# Fitting a three-helix minibinder to the loops of a bacterial cupin domain

The target is a ChrR-like cupin domain-containing protein from Bacteria; cupins are compact β-barrel proteins. The binder is a 90-residue helical minibinder. Structures and binding changes alike are what a computational model predicts, not what anyone has observed.

Target sequence: MNLTDGYVAAAVENAPVKELFPGIRLRSLWTGDNGAKAHVLEMDPGTSWEGLDVHEPGPEEVFVVSGTFNDGARDYPAGTFIHAPAGSSHIPQTTTGCTLFVFYPEG

Starting design: MRERARRVARELRRDYDELRAAVERAAREYPQIKTEQLYSYLGTLANYLERIARAESEEELERLERMFRNQHRAVRELVRRLVERARAAQ

Backbone model:
């Protein structure tokens, strides 16, 4: 596949996949030269993180692609952008299931 | 089913009360701890308890109980971390 020079494209369906917890899958889309990372996180209905998700070393940028994401405190419907500052934490969970795009600009 | 769901909710209510008390003790002992996030997380636990009491199937009850226990464990970890950080700063 020929791409615009310097472009990287990754389809979620072809991305390497890792099951972080039962029913929660991380798909690695891209790692930049500076260590930035782009992922898709797929969470089946009724799943939750097993522990606290701490954002280190840097911030985390989240976009809710589908379903409803809960950070341990509130629900975020599809179409919501969330900036989580470095050093913050949350408890990812979902009753409905959700898919998130997650970007770590500093890795 | 309803009796079992209510029994599970009562048992988990005790766990919730213990955790809430631990959060309150930490806040009193270390006033520099910002507790807004902790109380928000406790609210989610309370919401799960209400939904557990109303569960209409074994699958729903088991799912909600698992979500409660995961949230509960994570909040306990957060309290521990905040207390440790506060002690180190003293």
């Amino acid at each position: 596949m020929n791409l615009t020079d310097g472009y990287v494209a990754a389809a979620v369906e072809n991305a390497p996949v890792k099951e972080l917890f039962p029913g929660i899958r991380l798909r690695s889309l891209w790692t930049g030269d500076n260590g930035a990372k782009a992922h898709v996180l797929e969470m089946d209905p009724g799943t939750s993180w097993e522990g606290l998700d701490v954002h280190e070393p840097g911030p985390e940028e989240v976009f809710v692609v589908s379903g409803t994401f809960n950070d341990g405190a509130r629900d975020y419907p599809a179409g919501t952008f969330i900036h989580a500052p470095a050093g913050s934490s949350h408890i990812p969970q979902t009753t409905t299931g959700c898919t998130l795009f997650v970007f770590y600009p500093e890795g | 089913m309803r009796e079992r769901a209510r029994r599970v909710a009562r048992e988990l209510r005790r766990d919730y009360d213990e955790l809430r008390a631990a959060v309150e003790r930490a806040a009193r002992e270390y006033p520099q701890i910002k507790t807004e996030q902790l109380y928000s997380y406790l609210g989610t636990l309370a919401n799960y308890l209400e939904r557990i009491a109303r569960a209409e199937s074994e699958e729903e009850l088991e799912r909600l109980e698992r979500m409660f226990r995961n949230q509960h464990r994570a909040v306990r970890e957060l309290v521990r971390r905040l207390v440790e950080r506060a002690r180190a700063a003293q």

## How the starting design sits

In the modelled complex, two binder helices lie across a surface made mostly of target loops. Helix 2 brings Q37, S40, Y41, T44 and Y48 to a strip formed by the target's G72, A73, S89, I91 and Q93. The side chains of Q37 and Y41 hydrogen-bond to the backbone of S89, T44 does the same to the backbone of G72, and Y48 both bonds to Q93 and rests against it.

Helix 3 covers the neighbouring loops. Its R63, R66 and M67 gather around the target's G46, with M67 also reaching Q93, T94 and T95. Farther along, N70 bonds to S48, Q71 bonds to the backbone of G72 and to Q93, A74 sits against G51 and I91, and L78 covers L52. Both chains have a residue N70, so the owner is stated wherever it could be confused.

Each design below altered two binder residues in the running best, which was replaced only when the new design was predicted to bind better.

## The S89 edge and the S48 loop

The first design was Q37T+N70L. Q37 had hydrogen-bonded to the backbone of S89, and the binder's N70 to S48. The entry for this variant was a predicted impaired binder, by a wide margin, so the starting design remained the running best. The model could no longer place the binder with confidence. Threonine is shorter than glutamine, and leucine cannot replace asparagine's hydrogen bond, so either loss may have contributed.

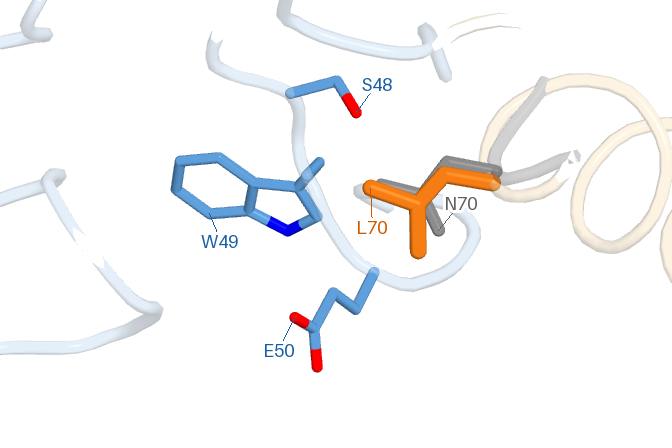
N70L laid onto the earlier design's pose, with the old side chain gray, the new one orange and the target's S48, W49 and E50 blue. Throughout, dashed lines are the polar contacts of just the one model drawn; the text counts only contacts that most of the models share.

## Helix 3 over the G46 and L52 loops

Next came M67L+L78Q. M67 had rested on G46, Q93, T94 and T95, while L78 had covered L52. With both substitutions introduced, the predicted verdict for binding was an improvement, and this design became the running best. L67 kept G46 and T95 but gave up Q93 and T94; Q78 still lay against L52. Elsewhere, R63 gained contact with P45, and the binder's N70 now sat against S48. Perhaps the more compact leucine let the helix settle better on the loops, but the two substitutions were not separated.

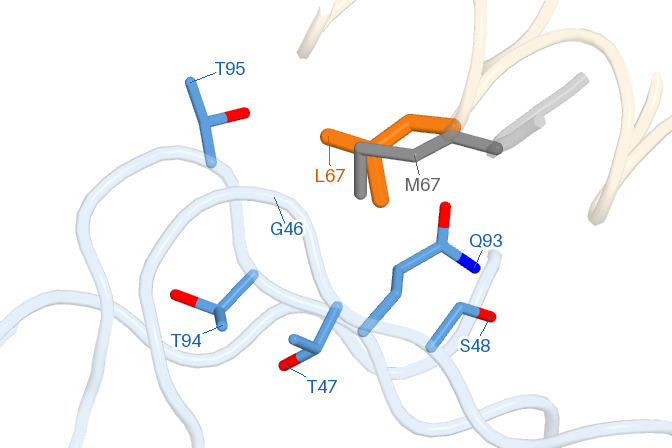
M67L beside the target's G46, T47, S48, Q93, T94 and T95.

R63Q+V75E followed. R63 had lain along P45 and G46, and V75 had only grazed I91. The model suggested that the pair left affinity for the target far lower than before, and the running best stayed in place. Neither new residue had a reliably predicted position. Glutamine is shorter than arginine and lacks its positive charge, while glutamate puts a negative charge near nonpolar I91; either could have hurt.

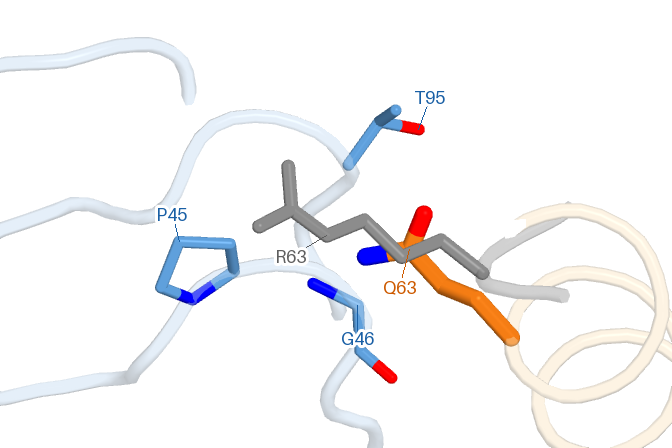
R63Q near the target's P45, G46 and T95.

The next design, S40V+Q78S, touched both helices. S40 had sat against A73, and Q78 against L52. Its entry was again a predicted impaired binder, with a large drop, and it was not carried forward. The binding pose became uncertain. Valine is bulkier than serine and may crowd A73, while serine is much shorter than glutamine and may not reach L52.

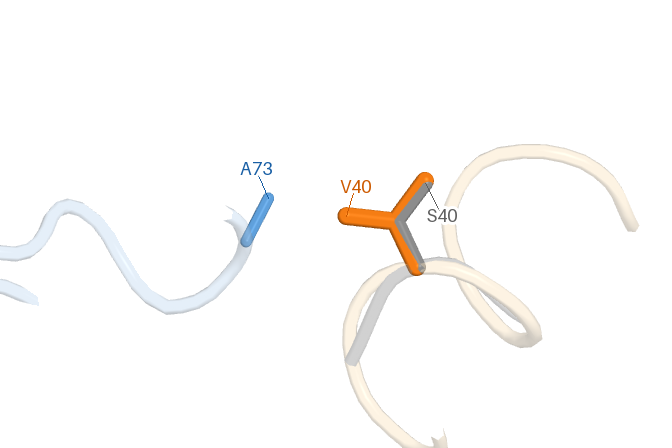
S40V laid onto the earlier design's pose, beside the target's A73.

R51Y+L67N came next. R51 had made only slight contact with T95, whereas L67 had rested on G46 and T95. With these two introduced, the predicted verdict for binding was a severe impairment, and the running best was kept. No dependable contacts could be assigned to either new side chain. Asparagine swaps a nonpolar surface for a polar one at position 67, which may explain part of the loss, though the bulky tyrosine is also a suspect.

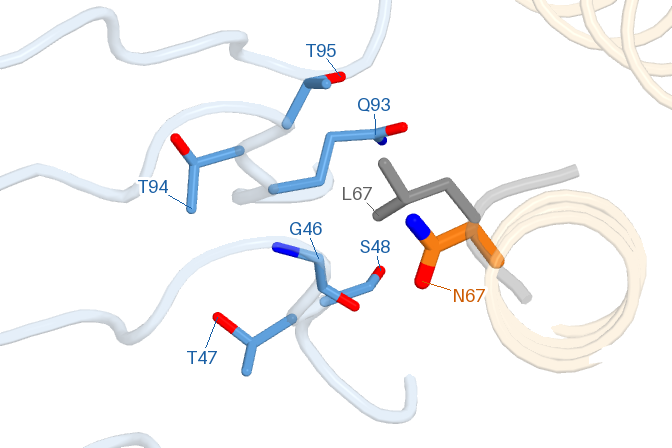
L67N among the target's G46, T47, S48, Q93, T94 and T95.

## The middle of helix 2, facing G72 and Q93

T44L+Y48M altered two neighbours on the same face of helix 2. T44 had hydrogen-bonded to the backbone of G72, and Y48 had both bonded to Q93 and lain against it. The model suggested that this design left affinity far below that of the running best, which therefore stood. The modelled interface was no longer reliable. Both replacements lack the hydroxyl group of the residue they displaced, so lost hydrogen bonding is a plausible cause.

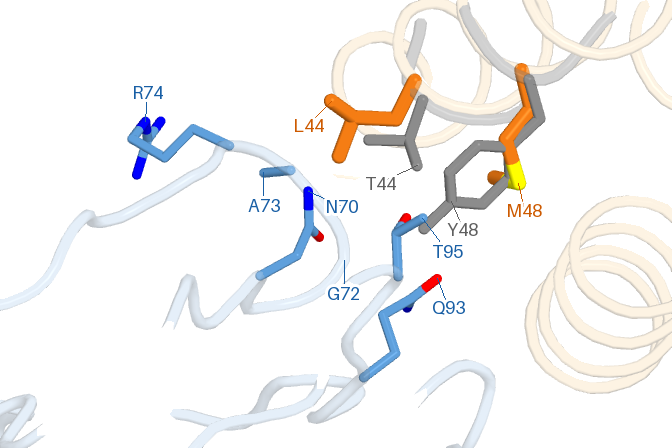
T44L and Y48M laid onto the earlier design's pose, with the target's N70, G72, A73, R74, Q93 and T95.

T44R+R63K returned to the same threonine and its bond to the G72 backbone, together with R63, which had rested on P45 and G46. This variant was entered as a predicted impaired binder, and strongly so; the running best did not change. Neither residue could be placed with confidence. Because lysine keeps arginine's positive charge, the much larger, charged side chain at 44 looks the likelier problem, although the pair cannot prove it.

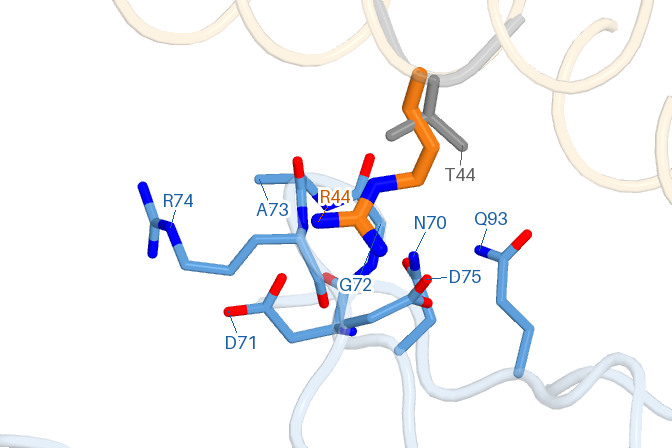
T44R laid onto the earlier design's pose, around the target's N70, D71, G72, A73, R74, D75 and Q93.

In Y41L+T44L, the tyrosine had lain against G72, A73 and I91, and the threonine had bonded to the backbone of G72. With both leucines introduced, the predicted verdict for binding was a large impairment, so this design was set aside. The new contacts could not be trusted. Leucine supplies nonpolar bulk, but neither tyrosine's aromatic ring nor the hydroxyl that both original residues carry.

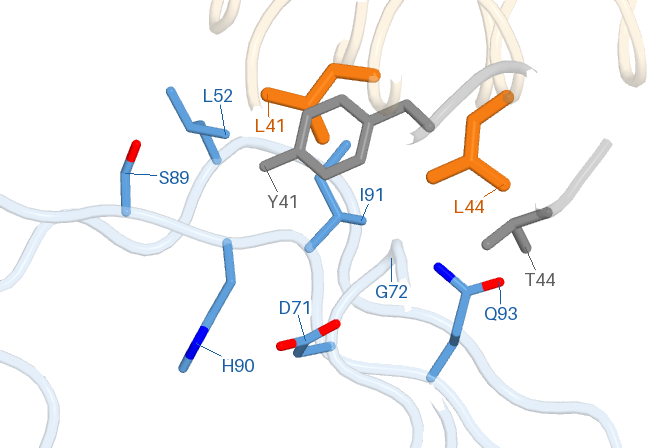
Y41L and T44L near the target's L52, D71, G72, S89, H90, I91 and Q93.

T44V+Q78L paired a near match in size at 44 with a return to the starting residue at 78. T44 had bonded to the G72 backbone, and Q78 had rested on L52. The model suggested that affinity ended up far lower than before, leaving the running best as it was. The pose was again uncertain. Valine resembles threonine in shape but has no hydroxyl, which points to the hydrogen bond. Leucine at 78 is a less obvious culprit, since the starting design had carried it in a confident pose.

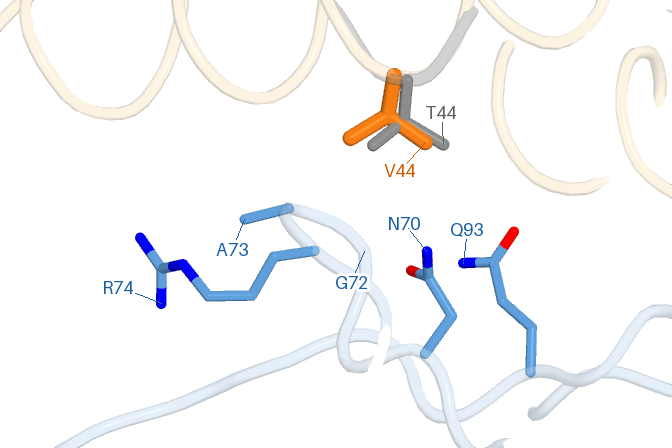
T44V laid onto the earlier design's pose, with the target's N70, G72, A73, R74 and Q93.

Q37Y+T44H changed two side chains that had each hydrogen-bonded to target backbone, Q37 at S89 and T44 at G72. The entry was a predicted impaired binder, once more by a wide margin, and the running best held. The model settled on no reliable placement. Histidine can form hydrogen bonds, so polarity alone may not be enough at 44; its larger ring, or the bulky tyrosine at 37, may not fit.

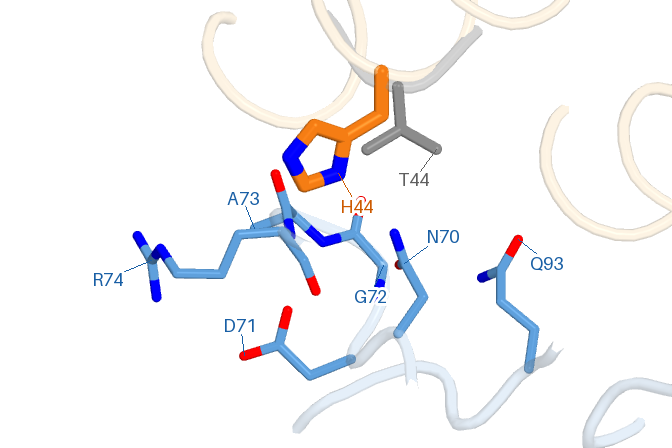
T44H laid onto the earlier design's pose, beside the target's N70, D71, G72, A73, R74 and Q93.

## Y41, Y48 and Q71 around I91 and Q93

Y41F+Q71H altered a residue on each helix. Y41 had rested on G72, A73 and I91, and Q71 had bonded to the backbone of G72 and to Q93. With this pair introduced, the predicted verdict for binding was a marked impairment, and the running best was retained. Neither side chain kept a trustworthy position. Phenylalanine preserves the ring and loses only the hydroxyl, so the loss may lie there, or in histidine's different shape at 71.

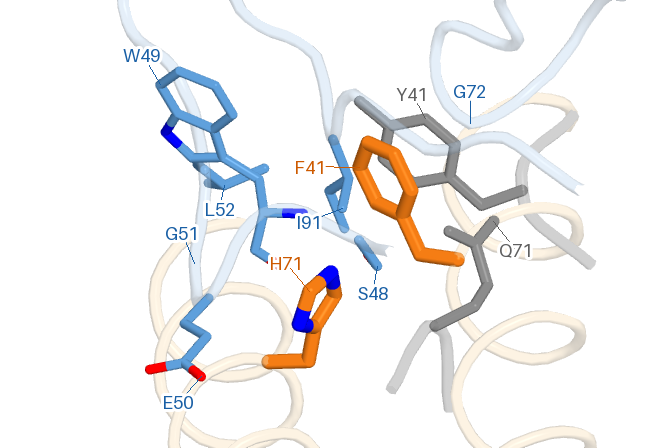
Y41F and Q71H near the target's S48, W49, E50, G51, L52, G72 and I91.

Y48W+Q78N came next. Y48 had bonded to Q93 and lain against it, and Q78 had covered L52. The model suggested that the change left affinity for the target much lower than before, so the design was not adopted. The predicted contacts dissolved into uncertainty. Tryptophan is aromatic but larger and lacks tyrosine's hydroxyl, while asparagine is a shorter version of glutamine; the two effects cannot be told apart.

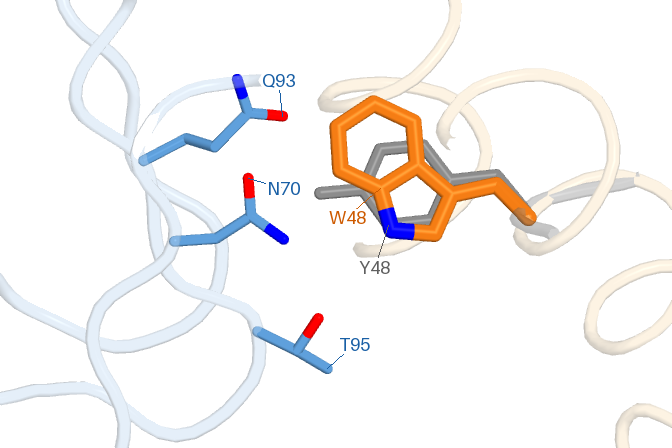
Y48W laid onto the earlier design's pose, with the target's N70, Q93 and T95.

Y41A+T44L removed the tyrosine that had covered G72, A73 and I91, along with the threonine bonded to the G72 backbone. This variant was entered as a predicted impaired binder, far behind the running best, which remained. The model offered no reliable arrangement. Alanine leaves almost nothing of the large aromatic side chain, so lost contact area probably added to the loss of threonine's hydroxyl.

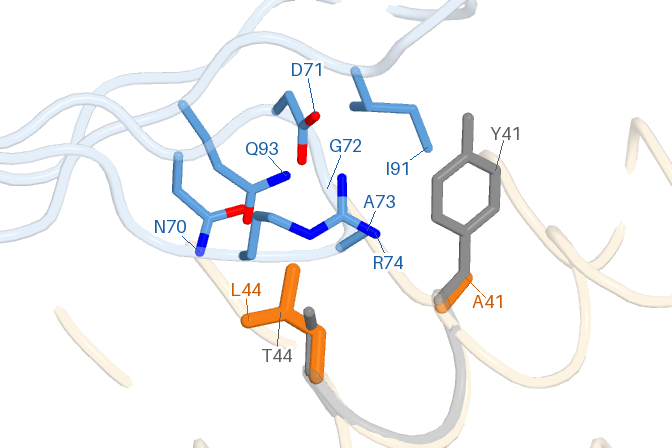
Y41A and T44L laid onto the earlier design's pose, around the target's N70, D71, G72, A73, R74, I91 and Q93.

Y41M+Q71R took up the same tyrosine and Q71, which had bonded to the G72 backbone and Q93. With both introduced, the predicted verdict for binding was a heavy impairment, and the running best went unchanged. The new side chains had no dependable placement. Methionine is nonpolar but not aromatic, and arginine brings a positive charge and extra length where a neutral amide had been; either may be at fault.

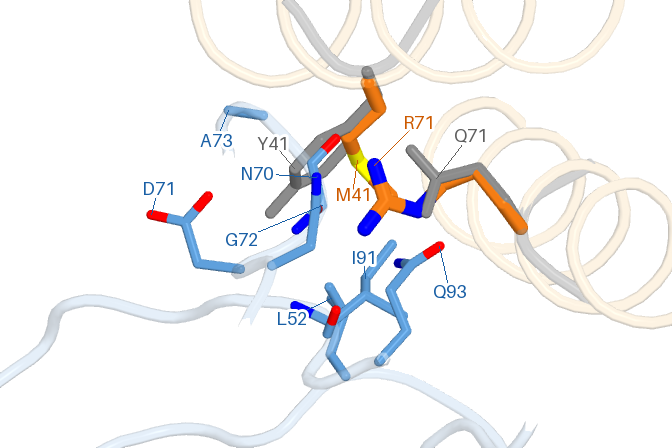
Y41M and Q71R laid onto the earlier design's pose, with the target's L52, N70, D71, G72, A73, I91 and Q93.

## Helix 3 from L64 to Q71

In L64M+Q71A, L64 had made only marginal contact with T95, while Q71 had bonded to the G72 backbone and Q93. The model suggested that affinity fell far below its previous level, and the running best was kept. The pose lost its certainty. Alanine's side chain cannot hydrogen-bond, which makes the change at 71 the likelier cause, though not a proven one.

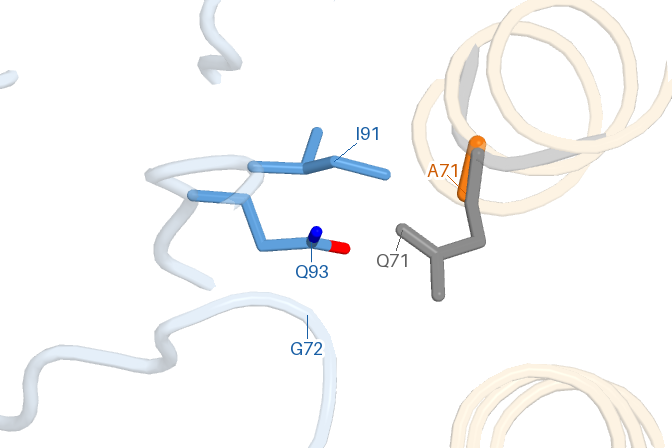
Q71A laid onto the earlier design's pose, near the target's G72, I91 and Q93.

L67M+N70A restored the starting residue at 67, where leucine had rested on G46 and T95, and shortened the binder's N70, which had sat against S48. The entry was a predicted impaired binder, with a large loss, so the running best stood. Neither position could be modelled securely. Alanine drops asparagine's polar group beside S48, a plausible cause given that the starting design had tolerated M67.

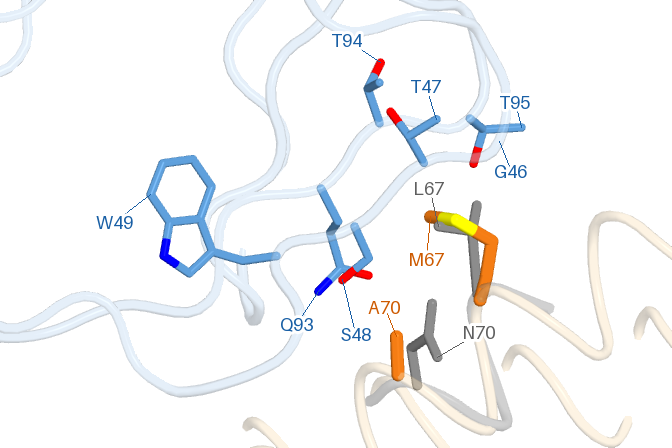
L67M and N70A with the target's G46, T47, S48, W49, Q93, T94 and T95.

L67M+Q71D combined the same return to methionine with a change to Q71 and its bonds to the G72 backbone and Q93. With these introduced, the predicted verdict for binding was a profound impairment, and the design was dropped. The interface could not be placed reliably. Aspartate is shorter than glutamine and negatively charged, either of which may disturb this spot.

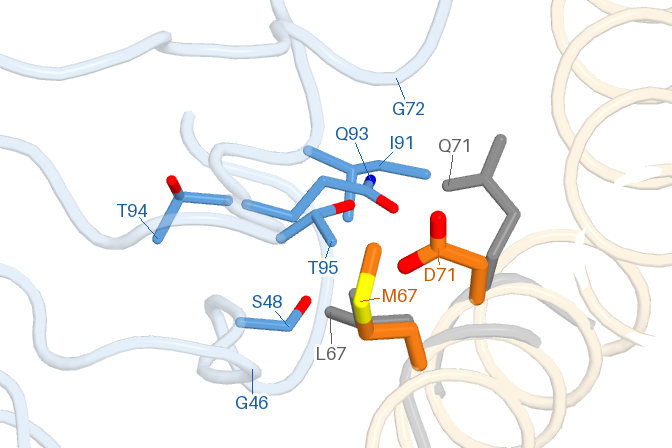
L67M and Q71D laid onto the earlier design's pose, beside the target's G46, S48, G72, I91, Q93, T94 and T95.

## The T95 rim

R51A+L64S trimmed two residues, one on each helix, that had each made only slight contact with T95. The model suggested that the pair left affinity for the target higher than before, and this design became the running best. Neither A51 nor S64 held a lasting contact with the target. The contacts therefore do not explain the gain; they show only that little was there to lose.

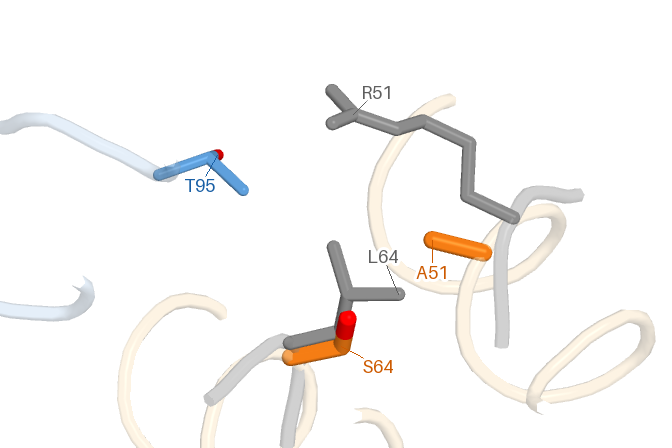
R51A and L64S near the target's T95.

## The final complex

The last running best was also the best overall. It carries M67L, L78Q, R51A and L64S, and is predicted to bind far better than the starting design, in a confident pose.

Final design: MRERARRVARELRRDYDELRAAVERAAREYPQIKTEQLYSYLGTLANYLEAIARAESEEELERSERLFRNQHRAVREQVRRLVERARAAQ

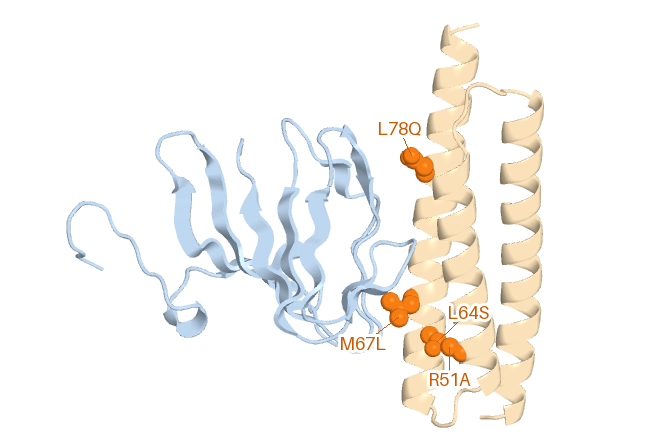
The whole final complex, with the target pale blue, the binder pale orange and the side chains that differ from the start as orange spheres.

## What this target wants from a binder

The predictions favor a helix 2 that meets the G72–A73 loop and the S89–Q93 stretch with precise, mostly polar side chains. T44 has the strongest case. Leucine, valine, arginine and histidine all came with large predicted losses, across several different partners, which suggests a need for something both small and hydroxyl-bearing to bond with the backbone of G72. Each of those designs carried a second substitution, so the case is strong but not closed.

Position 41 appears to want tyrosine, with its ring against G72, A73 and I91 and its hydroxyl available to the S89 backbone; leucine, phenylalanine, alanine and methionine all appeared in much weaker designs. Y48 likewise seems to suit Q93 better than methionine or tryptophan. Q37 is favored for reaching the S89 backbone, and a small S40 for sitting beside A73, on thinner evidence.

On helix 3, the predictions favor a neutral glutamine at 71, bonding to both the G72 backbone and Q93. Histidine, arginine, alanine and aspartate all accompanied large losses. N70 is best left as the polar neighbor of S48, and R63 as the long, positively charged residue along P45 and G46. At 67, a compact nonpolar side chain looks preferable to a polar one, and leucine was part of a predicted gain. At 78, glutamine serves well against L52; serine and asparagine may be too short, while leucine's standing is unclear.

At the edge near T95, small residues at 51 and 64 are favored as a pair, for reasons the contacts do not reveal. The changes to avoid are those that strip hydrogen-bonding groups from the center, crowd the small loop residues, or put new charge at 44 or 71. Because every design changed two residues at once, testing these substitutions singly would show which ones truly matter.